Q: What is the target, and where does the binder sit?

A: It is an antibiotic biosynthesis monooxygenase from Aeromonas. The binder, a nanobody, covers a helical stretch and the neighbouring strands. Every structure and verdict on binding here comes from computation, not experiment.

Q: Here is the target: MSTVIVIARLVAQPGQGESLHRALQPLMEATRAEPGCLAYDLHQERDNPDAWMLFERWESDAALAAHNQAPHLAHFATTFGATLVERDVRYYHPLSR

And the starting nanobody: DVQLVESGGGLVNPGGSLRLSCAASGRTTSRSAMGWFRQAPGKEREFVVAILWDGDTYDAVSLEGRFTISRDNAKNTVYLQINSLRPEDTAVYYCASLVWEDEDEDDLLGFTFYWGQGTLVTVSS

Computed backbone of the complex, before any changes:
Amino acid sequence: MSTVIVIARLVAQPGQGESLHRALQPLMEATRAEPGCLAYDLHQERDNPDAWMLFERWESDAALAAHNQAPHLAHFATTFGATLVERDVRYYHPLSR
Amino acid sequence: DVQLVESGGGLVNPGGSLRLSCAASGRTTSRSAMGWFRQAPGKEREFVVAILWDGDTYDAVSLEGRFTISRDNAKNTVYLQINSLRPEDTAVYYCASLVWEDEDEDDLLGFTFYWGQGTLVTVSS
Repeated sequence: MSTVIVIARLVAQPGQGESLHRALQPLMEATRAEPGCLAYDLHQERDNPDAWMLFERWESDAALAAHNQAPHLAHFATTFGATLVERDVRYYHPLSR
Repeated sequence: DVQLVESGGGLVNPGGSLRLSCAASGRTTSRSAMGWFRQAPGKEREFVVAILWDGDTYDAVSLEGRFTISRDNAKNTVYLQINSLRPEDTAVYYCASLVWEDEDEDDLLGFTFYWGQGTLVTVSS
């Protein structure tokens, strides 16, 4: 079983960064309670207050796939997704040295 | 791609009701949401109500439950029931479809919005 790292960058329309921050709170709370969610940590970009990044760690590909179908994700996307001007999601294998 | 055609807009009196329709055509998936947004003159487009693939619905709290969505799967159509209409409900109402592609495994928030052209609702007396 191999853990998956996900980095998601979300950019709101100019001036909507605080609204995005608020919209993400219930999503983060629900996501952190999902089986297989090992981390779900939000970061604000230092030079762009409308740009936010989620660092995620999932126990397996199956846990991540279930998350992608979670109602709280759909709720966030449906209510706030039209306000996002950028969405970039990348997947990583954790490596040890 | 998804094509969306709204209908049912018009002029109504305060306190009245109106039912808007949105017929969808094109590619459909088991993972899609449909909903309604509106844009009043000089304002940003705002969320009104949506229905998910499993039938669950949710609405904007500020609208006090006056807006209800329903779906007819046989016609691939969603409806917006607007009750107790007020002058501030005057807006162009847009149907939207939010689609997650099942074979797209490299995007955690992989959704695409499809928009209708809008239908005008005017509330006056």

How do they meet?

A: With each chain numbered sequentially, rather than by an antibody scheme, the binder's CDR3 reaches the target's strands around Arg87 and Tyr91. CDR1, CDR2, some framework and other CDR3 residues lie along the helical stretch. This design is the first incumbent, the running best on which each mutant is built and against which it is judged.

Q: What does R31T do in CDR1?

A: It ranks far worse. The binder's Arg31 hydrogen-bonds to the backbone of target Asn68 and rests against Gln69. Threonine may be too short to reach, but the mutant has no reliable pose to confirm that.

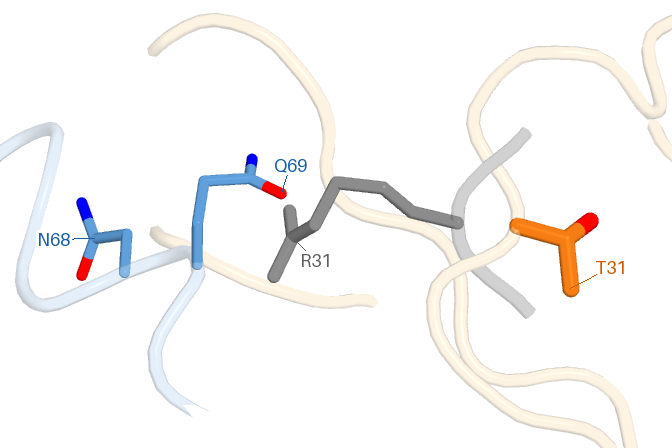
R31T beside target Asn68 and Gln69, with the old side chain gray, the new one orange and target residues blue. These views use one predicted model apiece and draw its polar contacts as dashes; the description keeps to bonds found in a majority of the models.

Q: And F111V, in CDR3?

A: It underperforms in silico. The binder's Phe111 lies against target Ala77, Gly81 and Arg87, with a backbone hydrogen bond to Arg87. Valine only grazes Arg87, so it is probably too small to cover this patch.

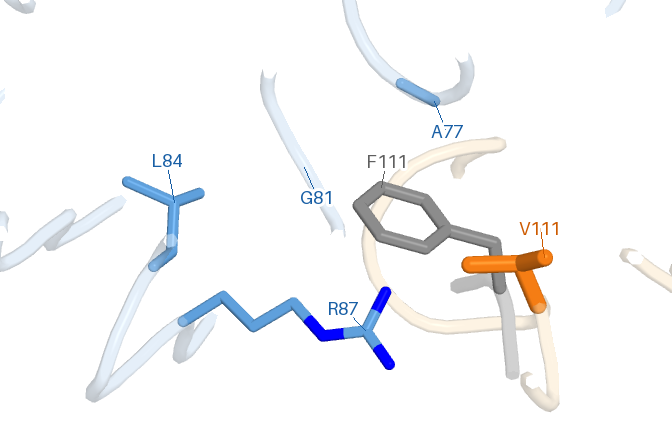
F111V with target Ala77, Gly81, Leu84 and Arg87.

Q: What about F111Y?

A: This swap is predicted to be severely damaging, and the binder cannot be placed with confidence. Tyrosine adds only a hydroxyl, which suggests that the spot lacks room or a partner for a polar tip.

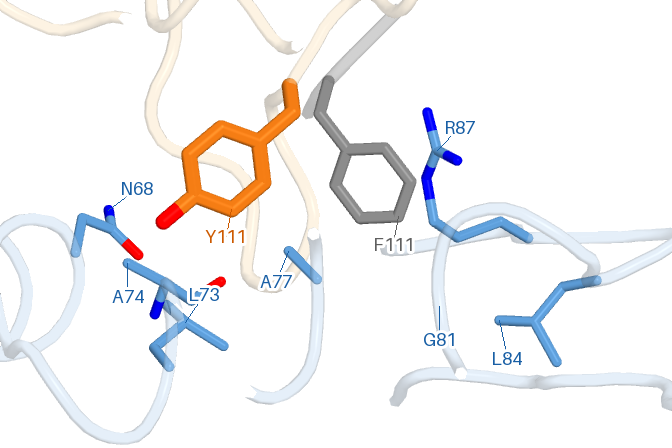
F111Y near target Ala77, Gly81, Leu84 and Arg87.

Q: How does Y58I fare in CDR2?

A: It ranks better and becomes the incumbent. Isoleucine keeps tyrosine's contacts with target His75 and Thr79 and adds Thr78, while binder Asp56 gains a hydrogen bond to target His75. A compact, branched side chain may fit this helix more snugly.

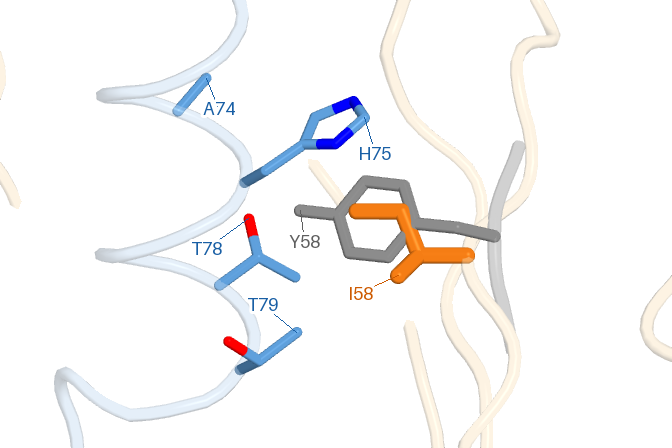
Y58I with target His75, Thr78 and Thr79.

Q: What happens with L108P in CDR3?

A: It is predicted to be tolerated, ranking about level, so the incumbent stays. In the incumbent's pose, binder Leu108 touches target Leu10 and Phe76 and makes a backbone hydrogen bond to Arg87. Proline instead meets target Asn68 and Leu73. New hydrogen bonds from binder Arg31 and Asp106 may offset the losses.

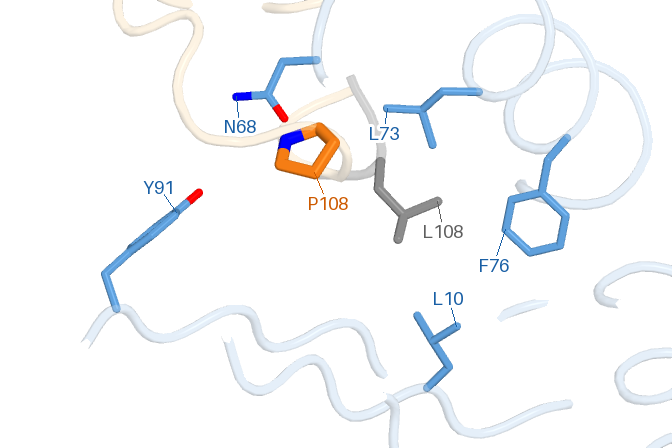
L108P among target Leu10, Asn68, Leu73 and Phe76.

Q: And L52F/D107N/L108P together?

A: The mutant is far inferior by the score. In the incumbent, Leu52 touches target His75, Asp107 pairs backbones with target Asn68, and Leu108 sits against target Leu10 and Phe76. With no trustworthy new pose, the blame cannot be assigned to one swap.

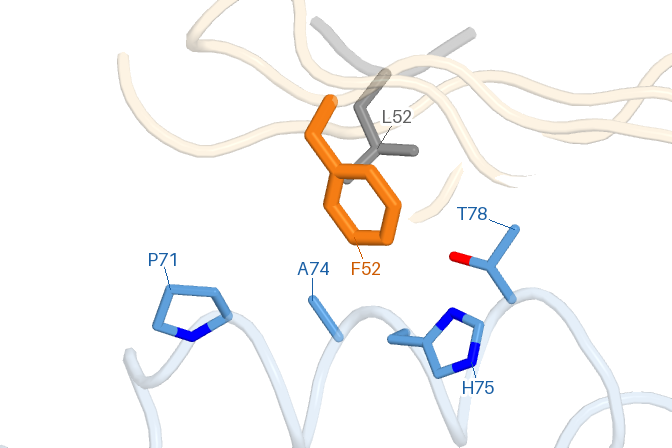
L52F with target Pro71, Ala74, His75 and Thr78.

Q: What about R31Q/D107S?

A: It ranks worse. Binder Gln31 hydrogen-bonds to target Gln69, which arginine only brushes in this incumbent. Binder Ser107 keeps a backbone hydrogen bond to target Asn68 but loses aspartate's packing against Asn68 and Leu73. The bond from binder Asp56 to target His75 also disappears, so the losses plausibly outweigh the gain.

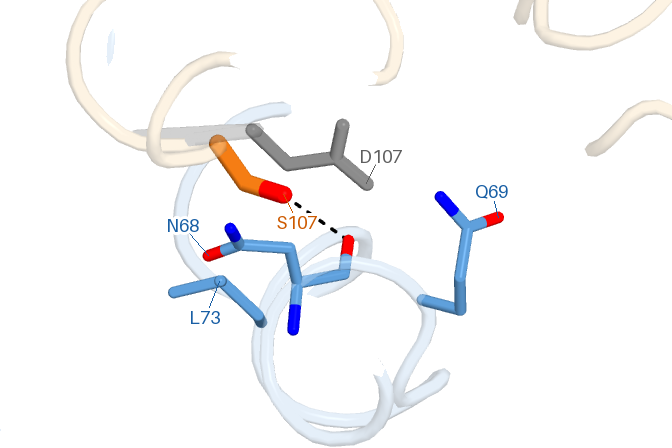
D107S beside target Asn68, Gln69 and Leu73.

Q: How does L52F/W100F/L109F do?

A: It outperforms the incumbent in silico, and all three swaps carry forward. Binder Phe52 extends from target His75 to Ala74 and Thr78. Binder Phe100 keeps target Ala74 and adds Ala77. Binder Phe109 retains the target strand from Arg87 to Val89 and also reaches Ala8 and Leu10. Flat, nonpolar rings seem to suit these surfaces, although no swap can be credited alone. Binder Asp106 also ends up near target Glu56, a like charge.

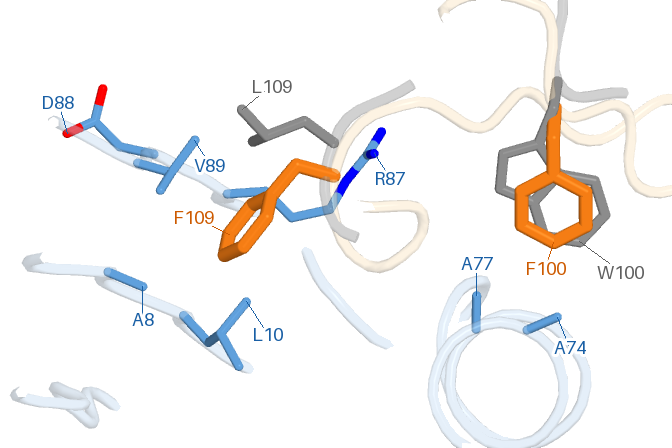
L109F and W100F with target Ala8, Leu10, Ala74, Ala77, Arg87 and Val89.

Q: What does F109W do?

A: It is predicted to destabilize the complex. Tryptophan keeps most of phenylalanine's contacts and adds target Leu73 and Phe76, but binder Glu105 leaves target Val89 and binder Asp106 loses its hydrogen bond to target His67. The larger ring may displace the neighbouring loop residues.

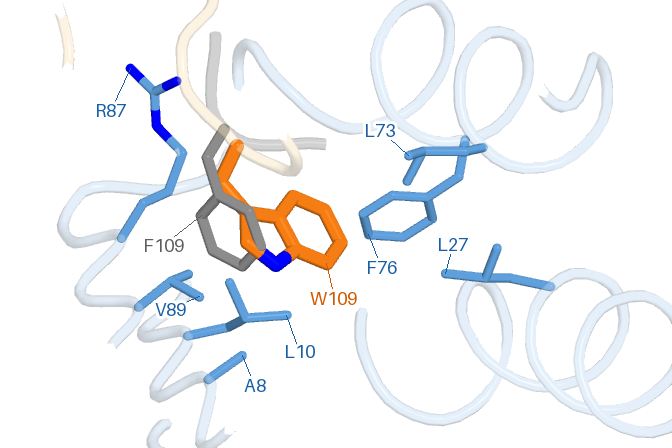
F109W among target Ala8, Leu10, Leu73, Phe76 and Arg87.

Q: And D106G/L108P?

A: This pair is inferior by the score. Glycine removes the charge near target Glu56 and trades the hydrogen bond to His67 for a backbone one to Tyr91. Proline abandons target Leu10 and Phe76 for Asn68 and Leu73, and binder Asp107 loses its backbone pairing with Asn68. The rearrangement may cost more than the charge relief returns.

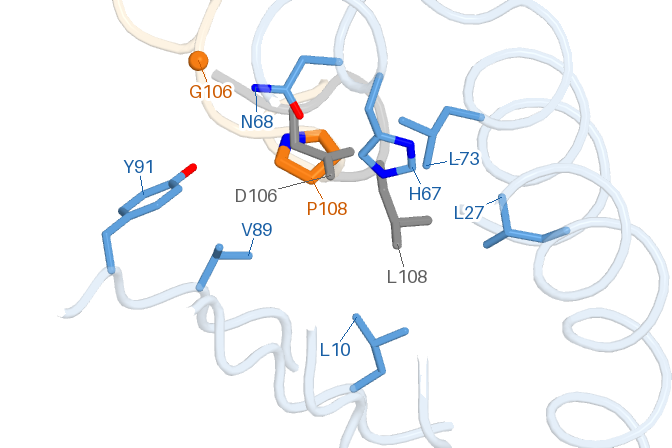
L108P and D106G with target Leu10, His67, Asn68, Leu73 and Tyr91.

Q: What about A33Y/A50Y/I58V, across CDR1 and CDR2?

A: It ranks far worse, with no dependable pose. Binder Ala33 and Ala50 both skim target Thr78, so tyrosines there could crowd the helix. Valine also shortens the side chain facing target His75 and Thr79, and these effects cannot be separated.

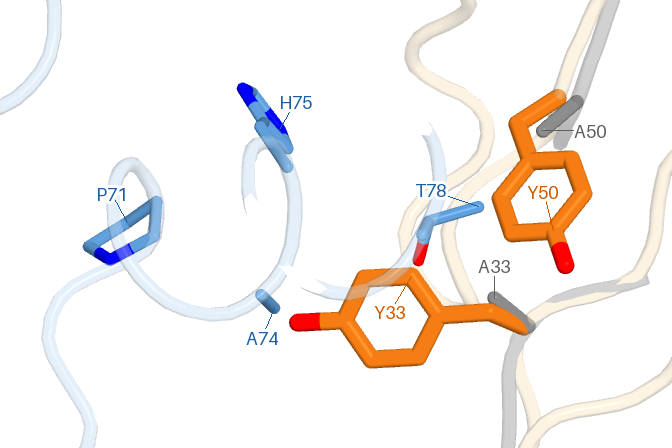
A50Y and A33Y laid onto the earlier design's pose, near target Ala74, His75 and Thr78.

Q: How does F100H/E105D/F109Y fare?

A: It underperforms badly in silico, and its placement is uncertain. Binder Phe100 faces target Ala74 and Ala77, and binder Phe109 faces target Ala8 and Leu10, so more polar rings may be unwelcome. Shortening binder Glu105, which touches target Val89, could also contribute.

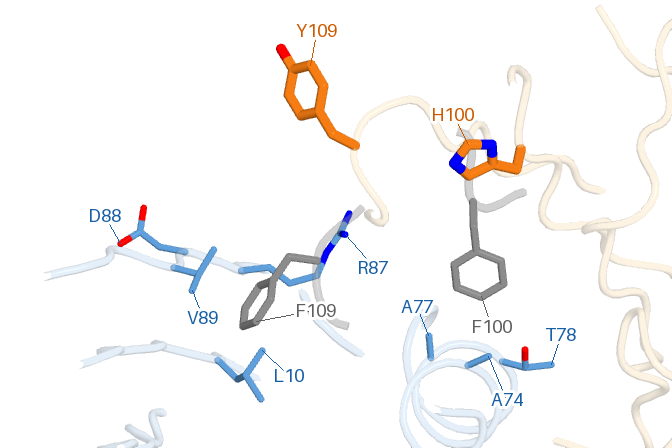
F109Y and F100H laid onto the earlier design's pose, near target Leu10, Ala74, Ala77 and Val89.

Q: What does L108P do alone on this incumbent?

A: Here it is predicted to be strongly damaging. Proline again exchanges target Leu10 and Phe76 for Asn68 and Leu73, while binder Arg31, Phe100 and Glu105 lose packing with target Gln69, Ala77 and Val89, respectively. Given its earlier neutral result, proline's rigidity seems to carry a cost that depends on the surrounding residues.

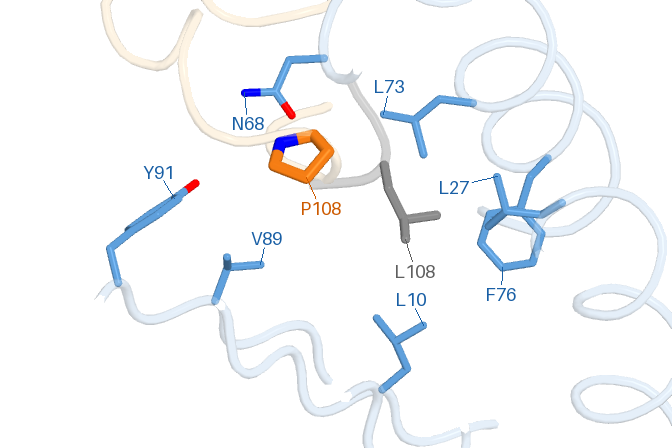
L108P with target Leu10, Asn68, Leu73, Phe76 and Val89.

Q: And D106G alone?

A: It ranks worse. The like-charge contact with target Glu56 goes, and glycine makes backbone hydrogen bonds to target Asn68 and Tyr91. However, the bond to target His67 is lost, as is binder Asp107's backbone pairing with Asn68. Removing the repulsion is apparently not enough.

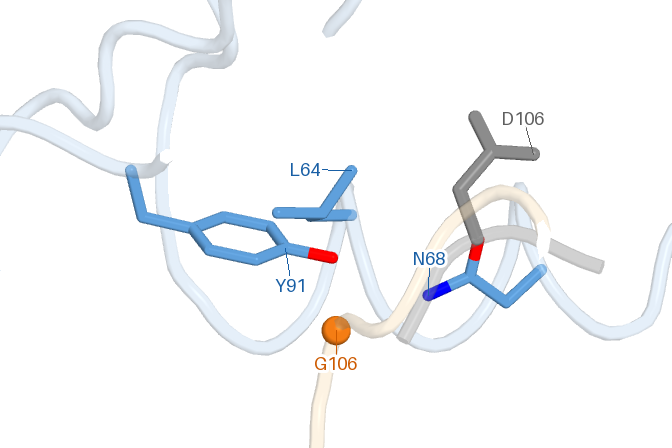
D106G near target Leu64, Asn68 and Tyr91, with the old binder laid onto the new pose.

Q: What about L98V/D106G?

A: It is predicted to stabilize the complex and becomes the incumbent. Binder Val98 keeps leucine's contact with target Thr78 but releases Ala77, while binder Gly106, without aspartate's charge, only grazes target Asn68 and Tyr91. Binder Arg31 and Phe111 gain hydrogen bonds to target Gln69 and Arg87, respectively, and binder Trp53 regains target Ala74. Since D106G alone ranks worse, L98V makes the difference in this background, perhaps by letting the binder settle differently against the helix.

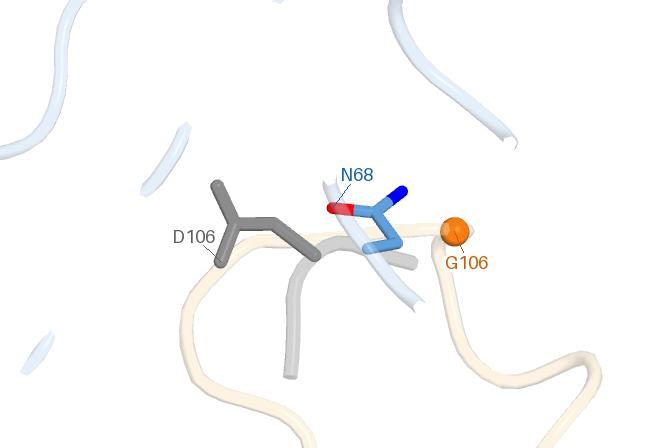
D106G beside target Asn68, with the old binder laid onto the new pose.

Q: And D107N/L108P/G110D?

A: It ranks about the same, so the incumbent stands. Binder Asn107 rests against target Val89, which aspartate hardly reaches. Proline keeps target Leu73 and trades His67 for Asn68, and binder Asp110, like glycine, only brushes target Arg87. These modest changes may balance out.

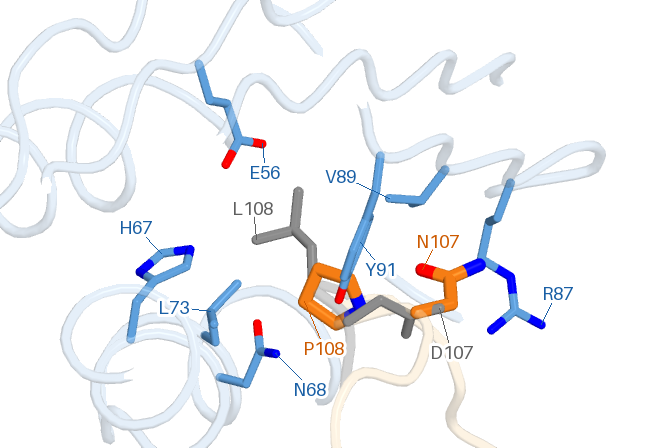
L108P and D107N with target His67, Asn68, Leu73 and Val89.

Q: Which design is best overall?

A: The one carrying L52F/Y58I/L98V/W100F/D106G/L109F. It ranks far better than the start, and its interface is predicted with confidence.

Its sequence is: DVQLVESGGGLVNPGGSLRLSCAASGRTTSRSAMGWFRQAPGKEREFVVAIFWDGDTIDAVSLEGRFTISRDNAKNTVYLQINSLRPEDTAVYYCASVVFEDEDEGDLFGFTFYWGQGTLVTVSS

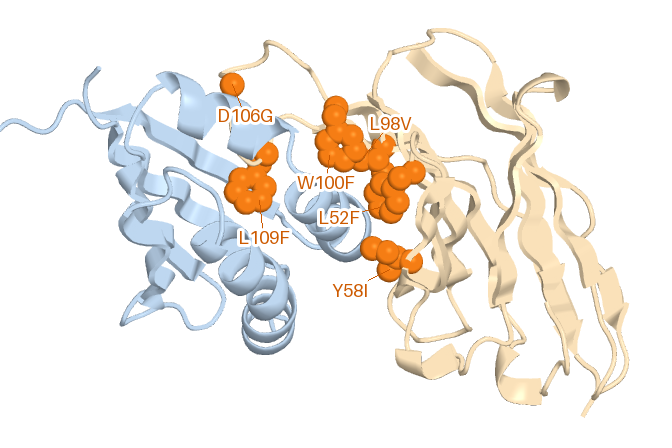
The whole final complex, with the target pale blue, the binder pale orange and side chains that differ from the start as orange spheres.

Q: What does this target want from a binder?

A: The predictions favor nonpolar side chains of carefully matched size. In CDR3, phenylalanine at 109 covers target Leu10, Phe76 and Val89, phenylalanine at 111 covers target Ala77 and Gly81, and both make backbone hydrogen bonds to target Arg87. Along the helix, they favor binder rings at 52 and 100 and compact, branched residues at 58 and 98, though only Y58I is tested alone among these, and Val98 comes paired with Gly106. Binder Phe47, Trp53, Phe113 and Trp115 extend the packing, while Arg31 and Asp56 supply hydrogen bonds to target Gln69 and His75.

The predictions disfavor threonine at binder position 31, valine or tyrosine at 111, tryptophan at 109, and D106G without L98V. Proline at 108 is neutral at best, making leucine the safer choice. Tyrosines at 33 and 50 and more polar rings at 100 and 109 also look risky, although that evidence comes only from combined swaps.